Client: The target is a coenzyme Q-binding protein COQ10 START domain-containing protein from Paenibacillaceae.

Target sequence: MRTYNEAAMQAAPEQVFRLASEVERWPRHLDHYRSVRFRSGEAADGVVEMKAYRPFGALRWPVWWVSEMRMEPDRGRIVYRHIEGVTSGMDVEWIVEPHEGGSRAIIVHEWKQPPVGRLAASGIIGPGFVHAIAERTLMGLKTAAENGKGGE

Starting minibinder sequence: QAESDAELEEYRRLFIALARRAMRTGDPELDEDLVFAYLDFREYVRRFPSPLAERYLRESRRLFDEFLRARQ

Consultant: All structures and binding outcomes here are computed predictions, not measurements.

Client: The first trial is F48H, in the loop after the binder's second helix. What happens?

Consultant: Predicted affinity decreases sharply. Binder F48 rests against target W64, and with histidine there the complex has no reliable pose. A smaller, more polar ring may pack less well on tryptophan in this sequence context, though that is only an inference. The starting design remains the parent sequence.

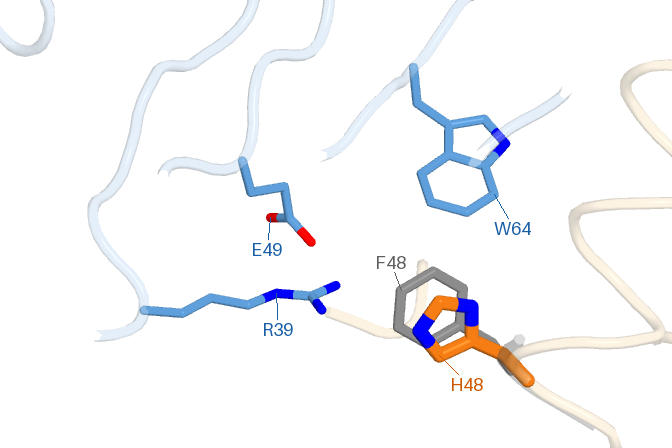
F48H laid onto the parent's pose, with the old side chain in gray, the new one in orange, and target R39, E49 and W64 in blue. Here and below, any dashes link polar atoms that lie close in one sampled model; a bond that most other predictions lack is treated as absent in the text.

Client: What about L39F, in the second helix?

Consultant: Predicted affinity is essentially unchanged. The leucine only grazes target V86, while phenylalanine lies against target R118. The larger ring seems to exchange one peripheral contact for another, and the mutation is not kept.

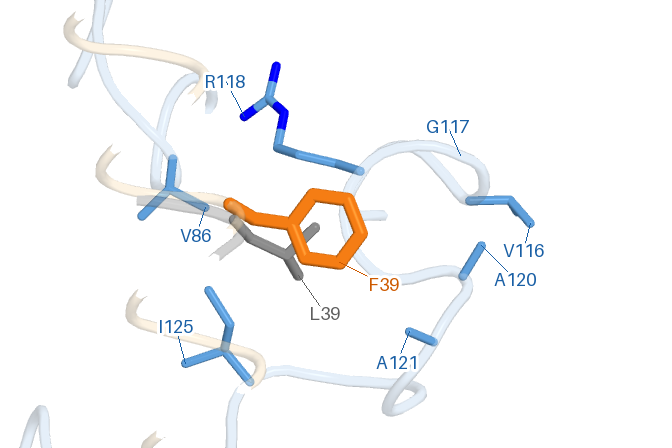
L39F with nearby target residues, including V86 and R118.

Client: And F15V and R21K in the first helix, together with F48H?

Consultant: This combination is predicted to destabilize the complex greatly. In the parent sequence, F15 contacts target W61, R21 brushes target A58, and F48 meets target W64. The variant cannot be placed with confidence. Valine may cover W61 poorly, but F48H alone already causes a large loss, so the other mutations cannot be judged.

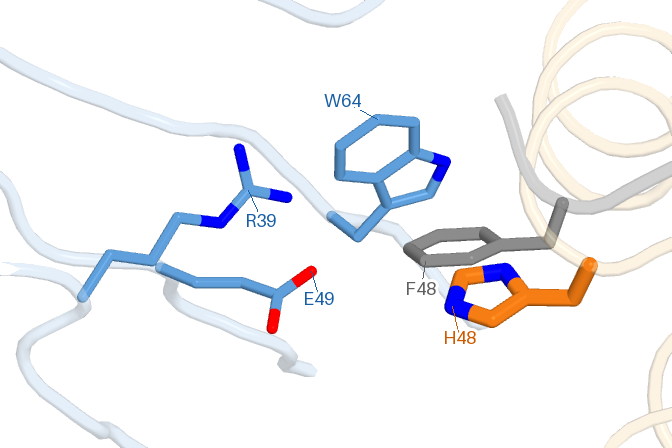
F48H in the triple mutant, beside target R39, E49 and W64.

Client: How does A19S, in the first helix, fare?

Consultant: It leaves predicted affinity about where it was. Neither alanine nor serine makes lasting contact with the target, which probably explains why the added hydroxyl matters little. The parent sequence stays.

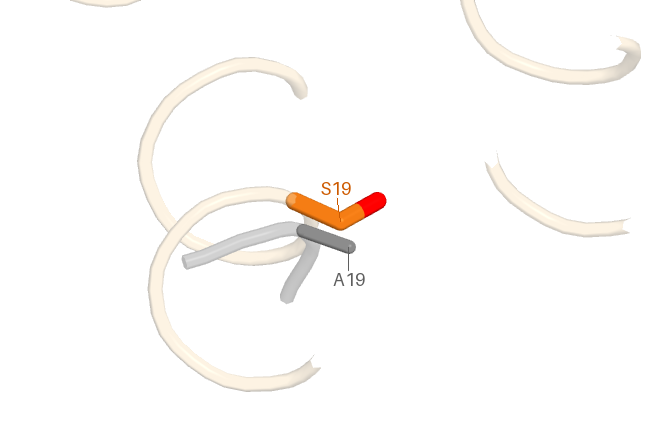
A19S, with no target residue near enough to be drawn.

Client: What does E10I do in that same helix?

Consultant: It brings a large decrease in predicted affinity. Binder E10 hydrogen-bonds to target Y53, which an isoleucine side chain cannot do, and no dependable pose remains. That polar contact may help position the first helix.

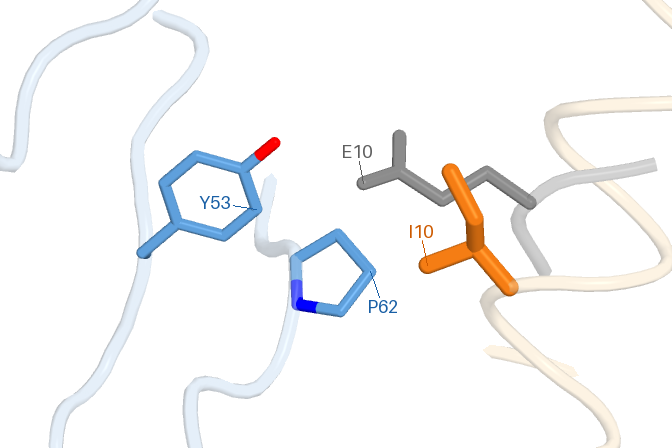
E10I near target Y53 and P62.

Client: And E7Q, a turn earlier?

Consultant: Predicted affinity falls steeply. Binder E7 forms salt bridges with target R34 and K51, whereas the variant has no clear binding mode. Glutamine is about the same size as glutamate but neutral, suggesting that this basic patch needs the negative charge itself.

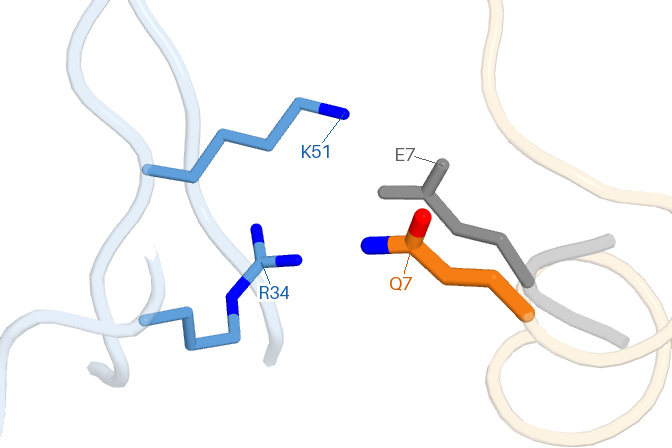
E7Q laid onto the parent's pose, with target R34 and K51.

Client: What comes of E43L, in the second helix?

Consultant: There is no appreciable change in predicted affinity. Glutamate sits against target G85, and leucine reaches both G85 and V86. Binder D40 also gains contact with V86, but binder F48 loses target W64. The gains and the loss may cancel, and E43 stays.

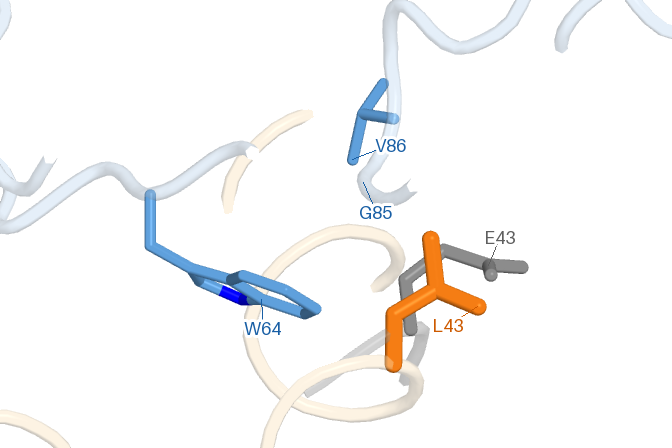
E43L with target W64, G85 and V86.

Client: How about A37L, also in the second helix?

Consultant: It is predicted to destabilize the complex severely. Binder A37 lies directly against target W61, and the leucine variant finds no convincing placement. There is probably room for a methyl group beside that ring and little more.

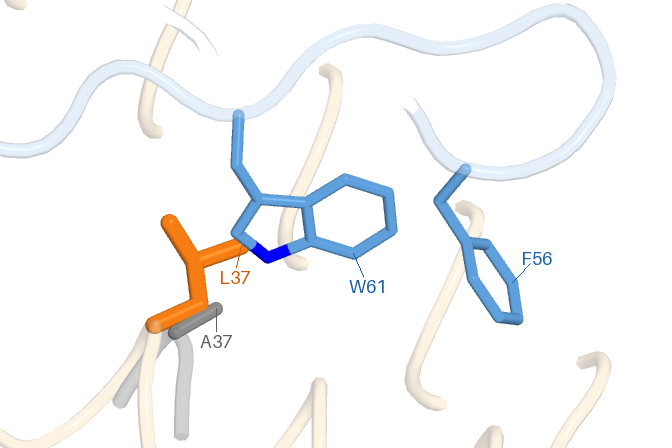
A37L beside target F56 and W61.

Client: The next trial combines D40L, E43Y and Y44I along that helix. What is the result?

Consultant: Predicted affinity decreases greatly. Before the change, binder D40 hydrogen-bonds to target W61, E43 touches target G85, and Y44 leans on target W64. Afterward the pose is uncertain. Losing a hydrogen-bond acceptor at 40 or an aromatic ring at 44 could each be costly, but the trial does not separate the mutations.

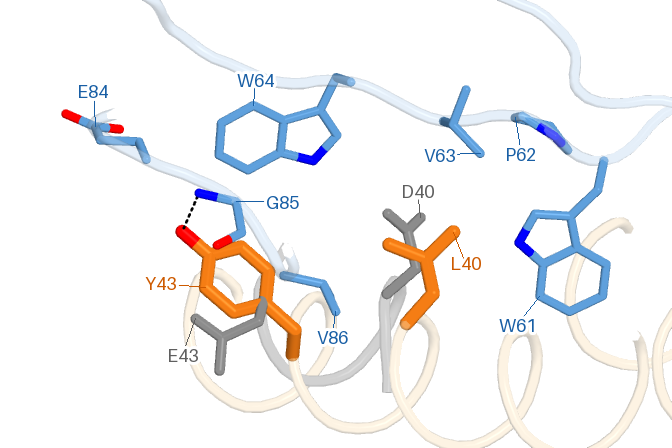
D40L and E43Y among target residues including W61, W64 and G85.

Client: What happens with L14V, in the first helix?

Consultant: Predicted affinity increases greatly, and this becomes the parent sequence. Leucine contacts target W61 and P62, while the shorter valine keeps only W61. Its neighbors gain, however: binder E10 now packs against target Y53 and P62, and binder A17 reaches target L59. Trimming the side chain may let the helix settle more closely onto the target's strands.

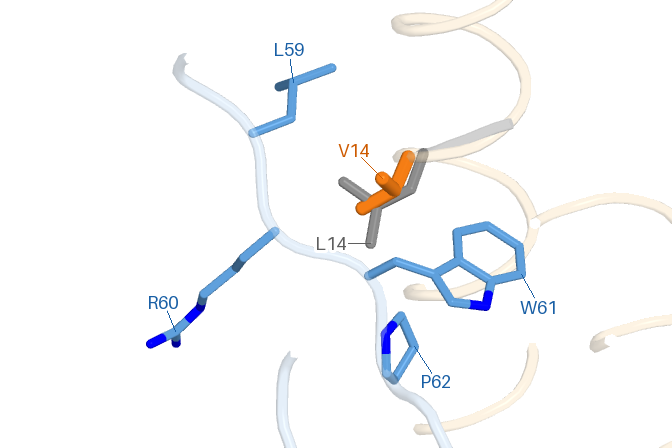
L14V with target L59, R60, W61 and P62.

Client: On that new parent, what do A19S, L30A and F48H do together?

Consultant: They are predicted to stabilize the complex, and all are carried forward. Positions 19 and 30, in the first and second helices, have no persistent target contact before or after. H48 keeps the packing that phenylalanine has on target W64 and adds hydrogen bonds to target R39 and E49. Elsewhere, binder L18 reaches target W61, R21 hydrogen-bonds to the backbone of target F56, and the D40 backbone bonds to target W64.

Histidine plausibly suits a site that is both aromatic and polar. Yet F48H alone sharply lowers predicted affinity in the starting design, so its effect seems to depend on the accompanying mutations, possibly including L14V. No single mutation can take the credit.

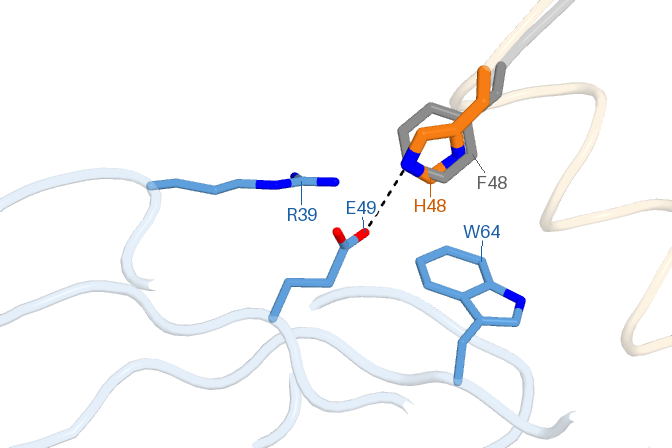
F48H beside target R39, E49 and W64.

Client: What about R21E in the first helix, with D33N and F36A in the second?

Consultant: Predicted affinity decreases, so the parent sequence stands. E21 loses the bond to the backbone of target F56, while N33 touches F56 much as aspartate does. Binder F36 nestles among target R54, F56, W61, V63, V86, I124, I125 and F129, but alanine reaches only F56 and I124. Binder L39 gains target L119, while the bonds from D40 to target W64 and from H48 to target R39 disappear. Emptying that largely hydrophobic pocket is a likely cause, though F36A is not tested alone.

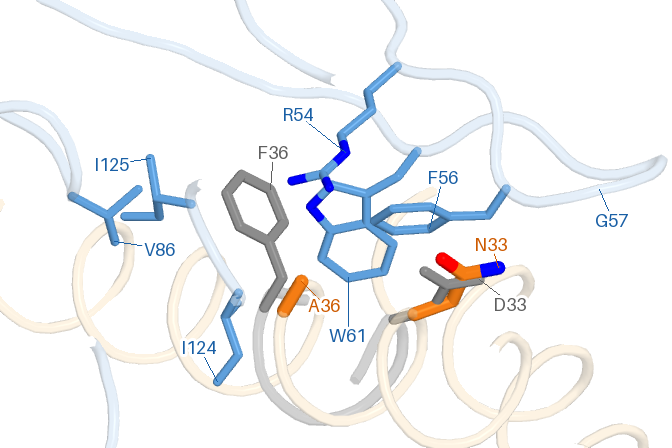
F36A and D33N with target residues including R54, F56, W61 and I124.

Client: How does E10F turn out, back in the first helix?

Consultant: A large drop in predicted affinity follows. Binder E10 hydrogen-bonds to target Y53 and rests on Y53 and P62, while phenylalanine yields no trustworthy pose. As with isoleucine, hydrophobic bulk apparently cannot replace the polar contact.

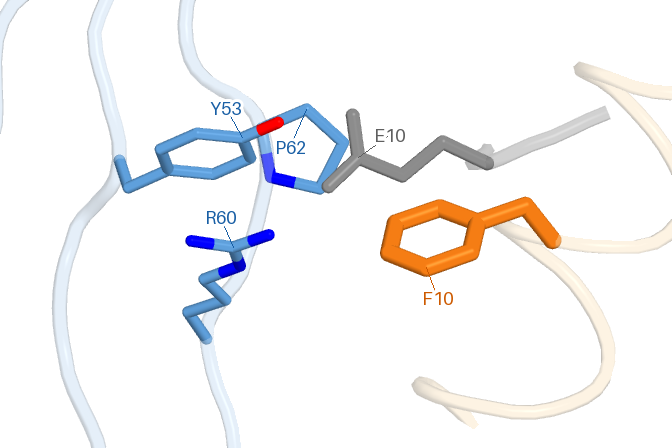
E10F near target Y53, R60 and P62.

Client: And R21M, D40Y and R47N, across both helices?

Consultant: The set is predicted to destabilize the complex. M21 packs against target F56 instead of bonding to its backbone. Y40 gives up the hydrogen bonds to target W61 and W64 and lies against V63, W64, V86 and F129. N47 loses arginine's salt bridge to target E84 and scarcely reaches W64.

The binder also shifts. Its E10 trades target Y53 for a salt bridge with R60, its E29 and A30 meet target F56, and its E7 loses the bridge to target K51. The new contacts apparently fail to repay the lost ones.

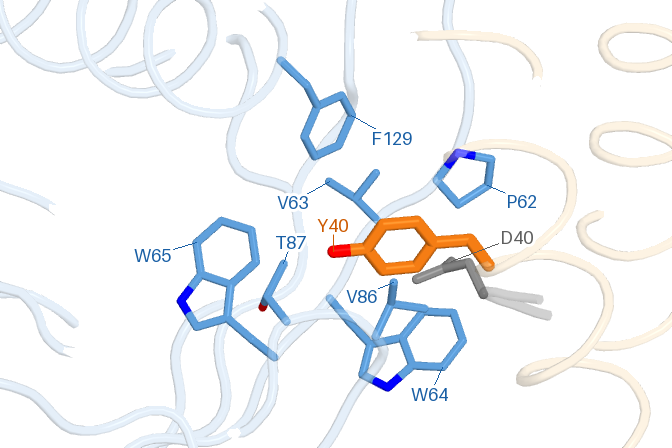
D40Y with target residues including V63, W64, V86 and F129.

Client: What is the outcome for V14S, D40N and F41Y, in the same helices?

Consultant: Predicted affinity goes down. S14 still touches target W61, but N40 leaves that ring, contacting target V63 and hydrogen-bonding with W64. Y41 has no steady contact, whereas F41 rests on W61. The binder moves, so that its Q1 backbone bonds to target E49 and K51 and its E3 pairs with target R34. Meanwhile E7 loses its salt bridges and binder Y11 comes off W61. Poorer coverage of W61 may be the shared cost.

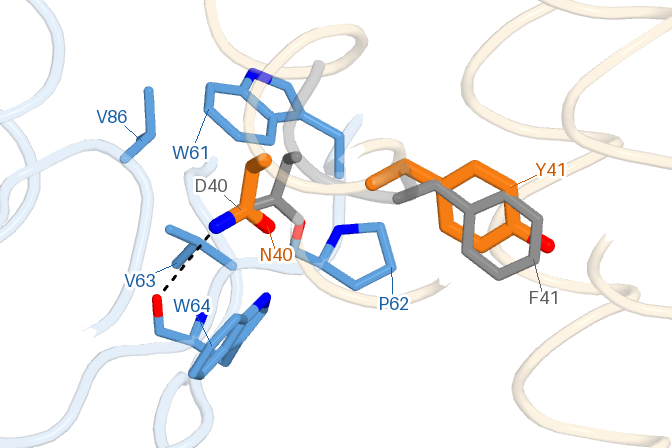
D40N and F41Y with target W61, P62, V63, W64 and V86.

Client: What does D40A do by itself?

Consultant: It is predicted to destabilize the complex strongly. Binder D40 packs against and hydrogen-bonds to target W61, and its backbone bonds to target W64. With alanine, no well-defined pose emerges. This isolates the aspartate side chain as important. The variants with asparagine or tyrosine at least keep a shifted pose, perhaps because those side chains can make substitute contacts.

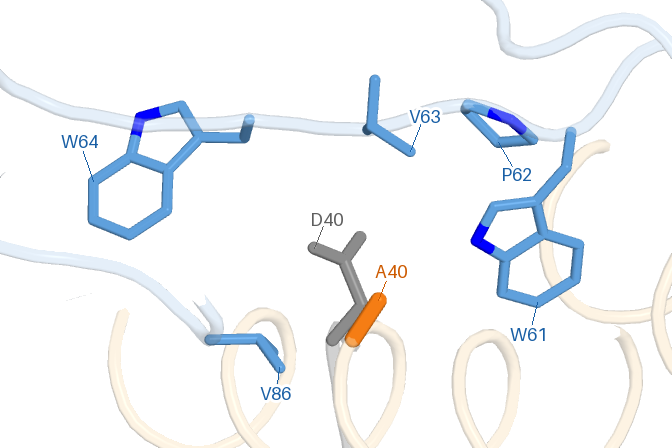
D40A near target W61, P62, V63, W64 and V86.

Client: And A17F, in the first helix?

Consultant: Predicted affinity decreases markedly. Both side chains contact target L59, but with phenylalanine, binder L18 loses L59 and binder E10 loses its hydrogen bond and packing with target Y53. Binder E32 gains target I125 and G126, and D33 forms a salt bridge with target R54. The bulky ring may lever the first helix out of place, at a cost those gains do not cover.

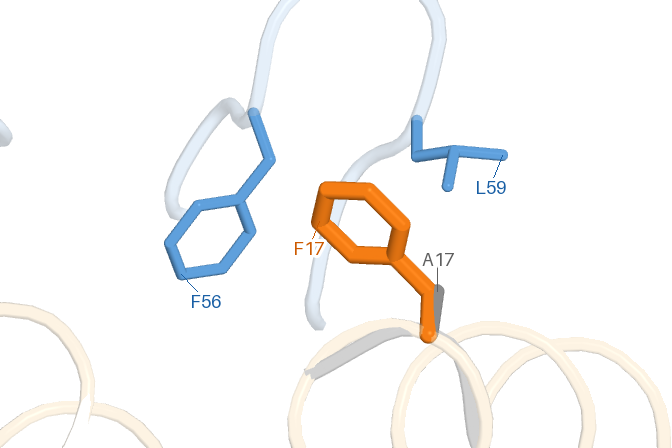
A17F, with the old binder laid onto the new pose, beside target F56 and L59.

Client: Which design is best overall?

Consultant: The one carrying L14V, A19S, L30A and F48H. Its predicted affinity is far above that of the starting design, and its interface is modelled with confidence.

Final sequence: QAESDAELEEYRRVFIALSRRAMRTGDPEADEDLVFAYLDFREYVRRHPSPLAERYLRESRRLFDEFLRARQ

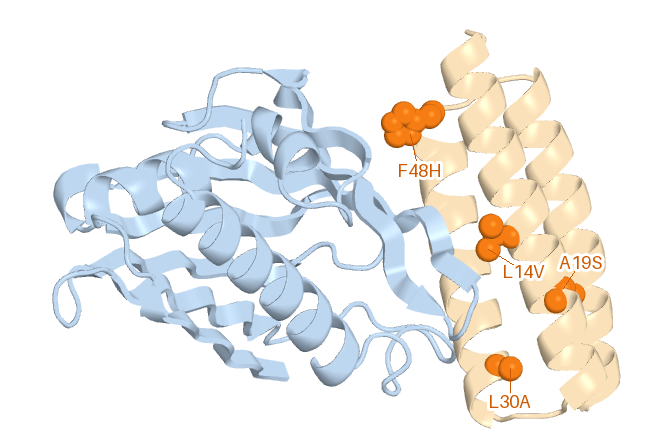
The whole final complex, with the target in pale blue, the binder in pale orange, and side chains that differ from the start as orange spheres.

Client: So what does this target want from a binder?

Consultant: The predictions favor close hydrophobic packing around target W61, supplied by binder Y11, V14, F15, L18, F36, A37 and F41, with the F36 ring also filling the neighboring pocket. Size matters here: valine is favored over leucine at 14, and alanine over the bulky replacements tried at 17 and 37. Target W64 is covered by binder E43, Y44, R47 and H48, with R47 also pairing with target E84. Histidine at 48 is supported only alongside the other retained mutations.

They also favor acidic side chains at specific binder positions: E7 for target R34 and K51, E10 for target Y53, and D40 for target W61. Positions 19, 39 and 43 tolerate the single mutations tried. The changes to avoid are neutralizing E7, making E10 hydrophobic, stripping the D40 side chain, and adding bulk where an alanine already meets the target.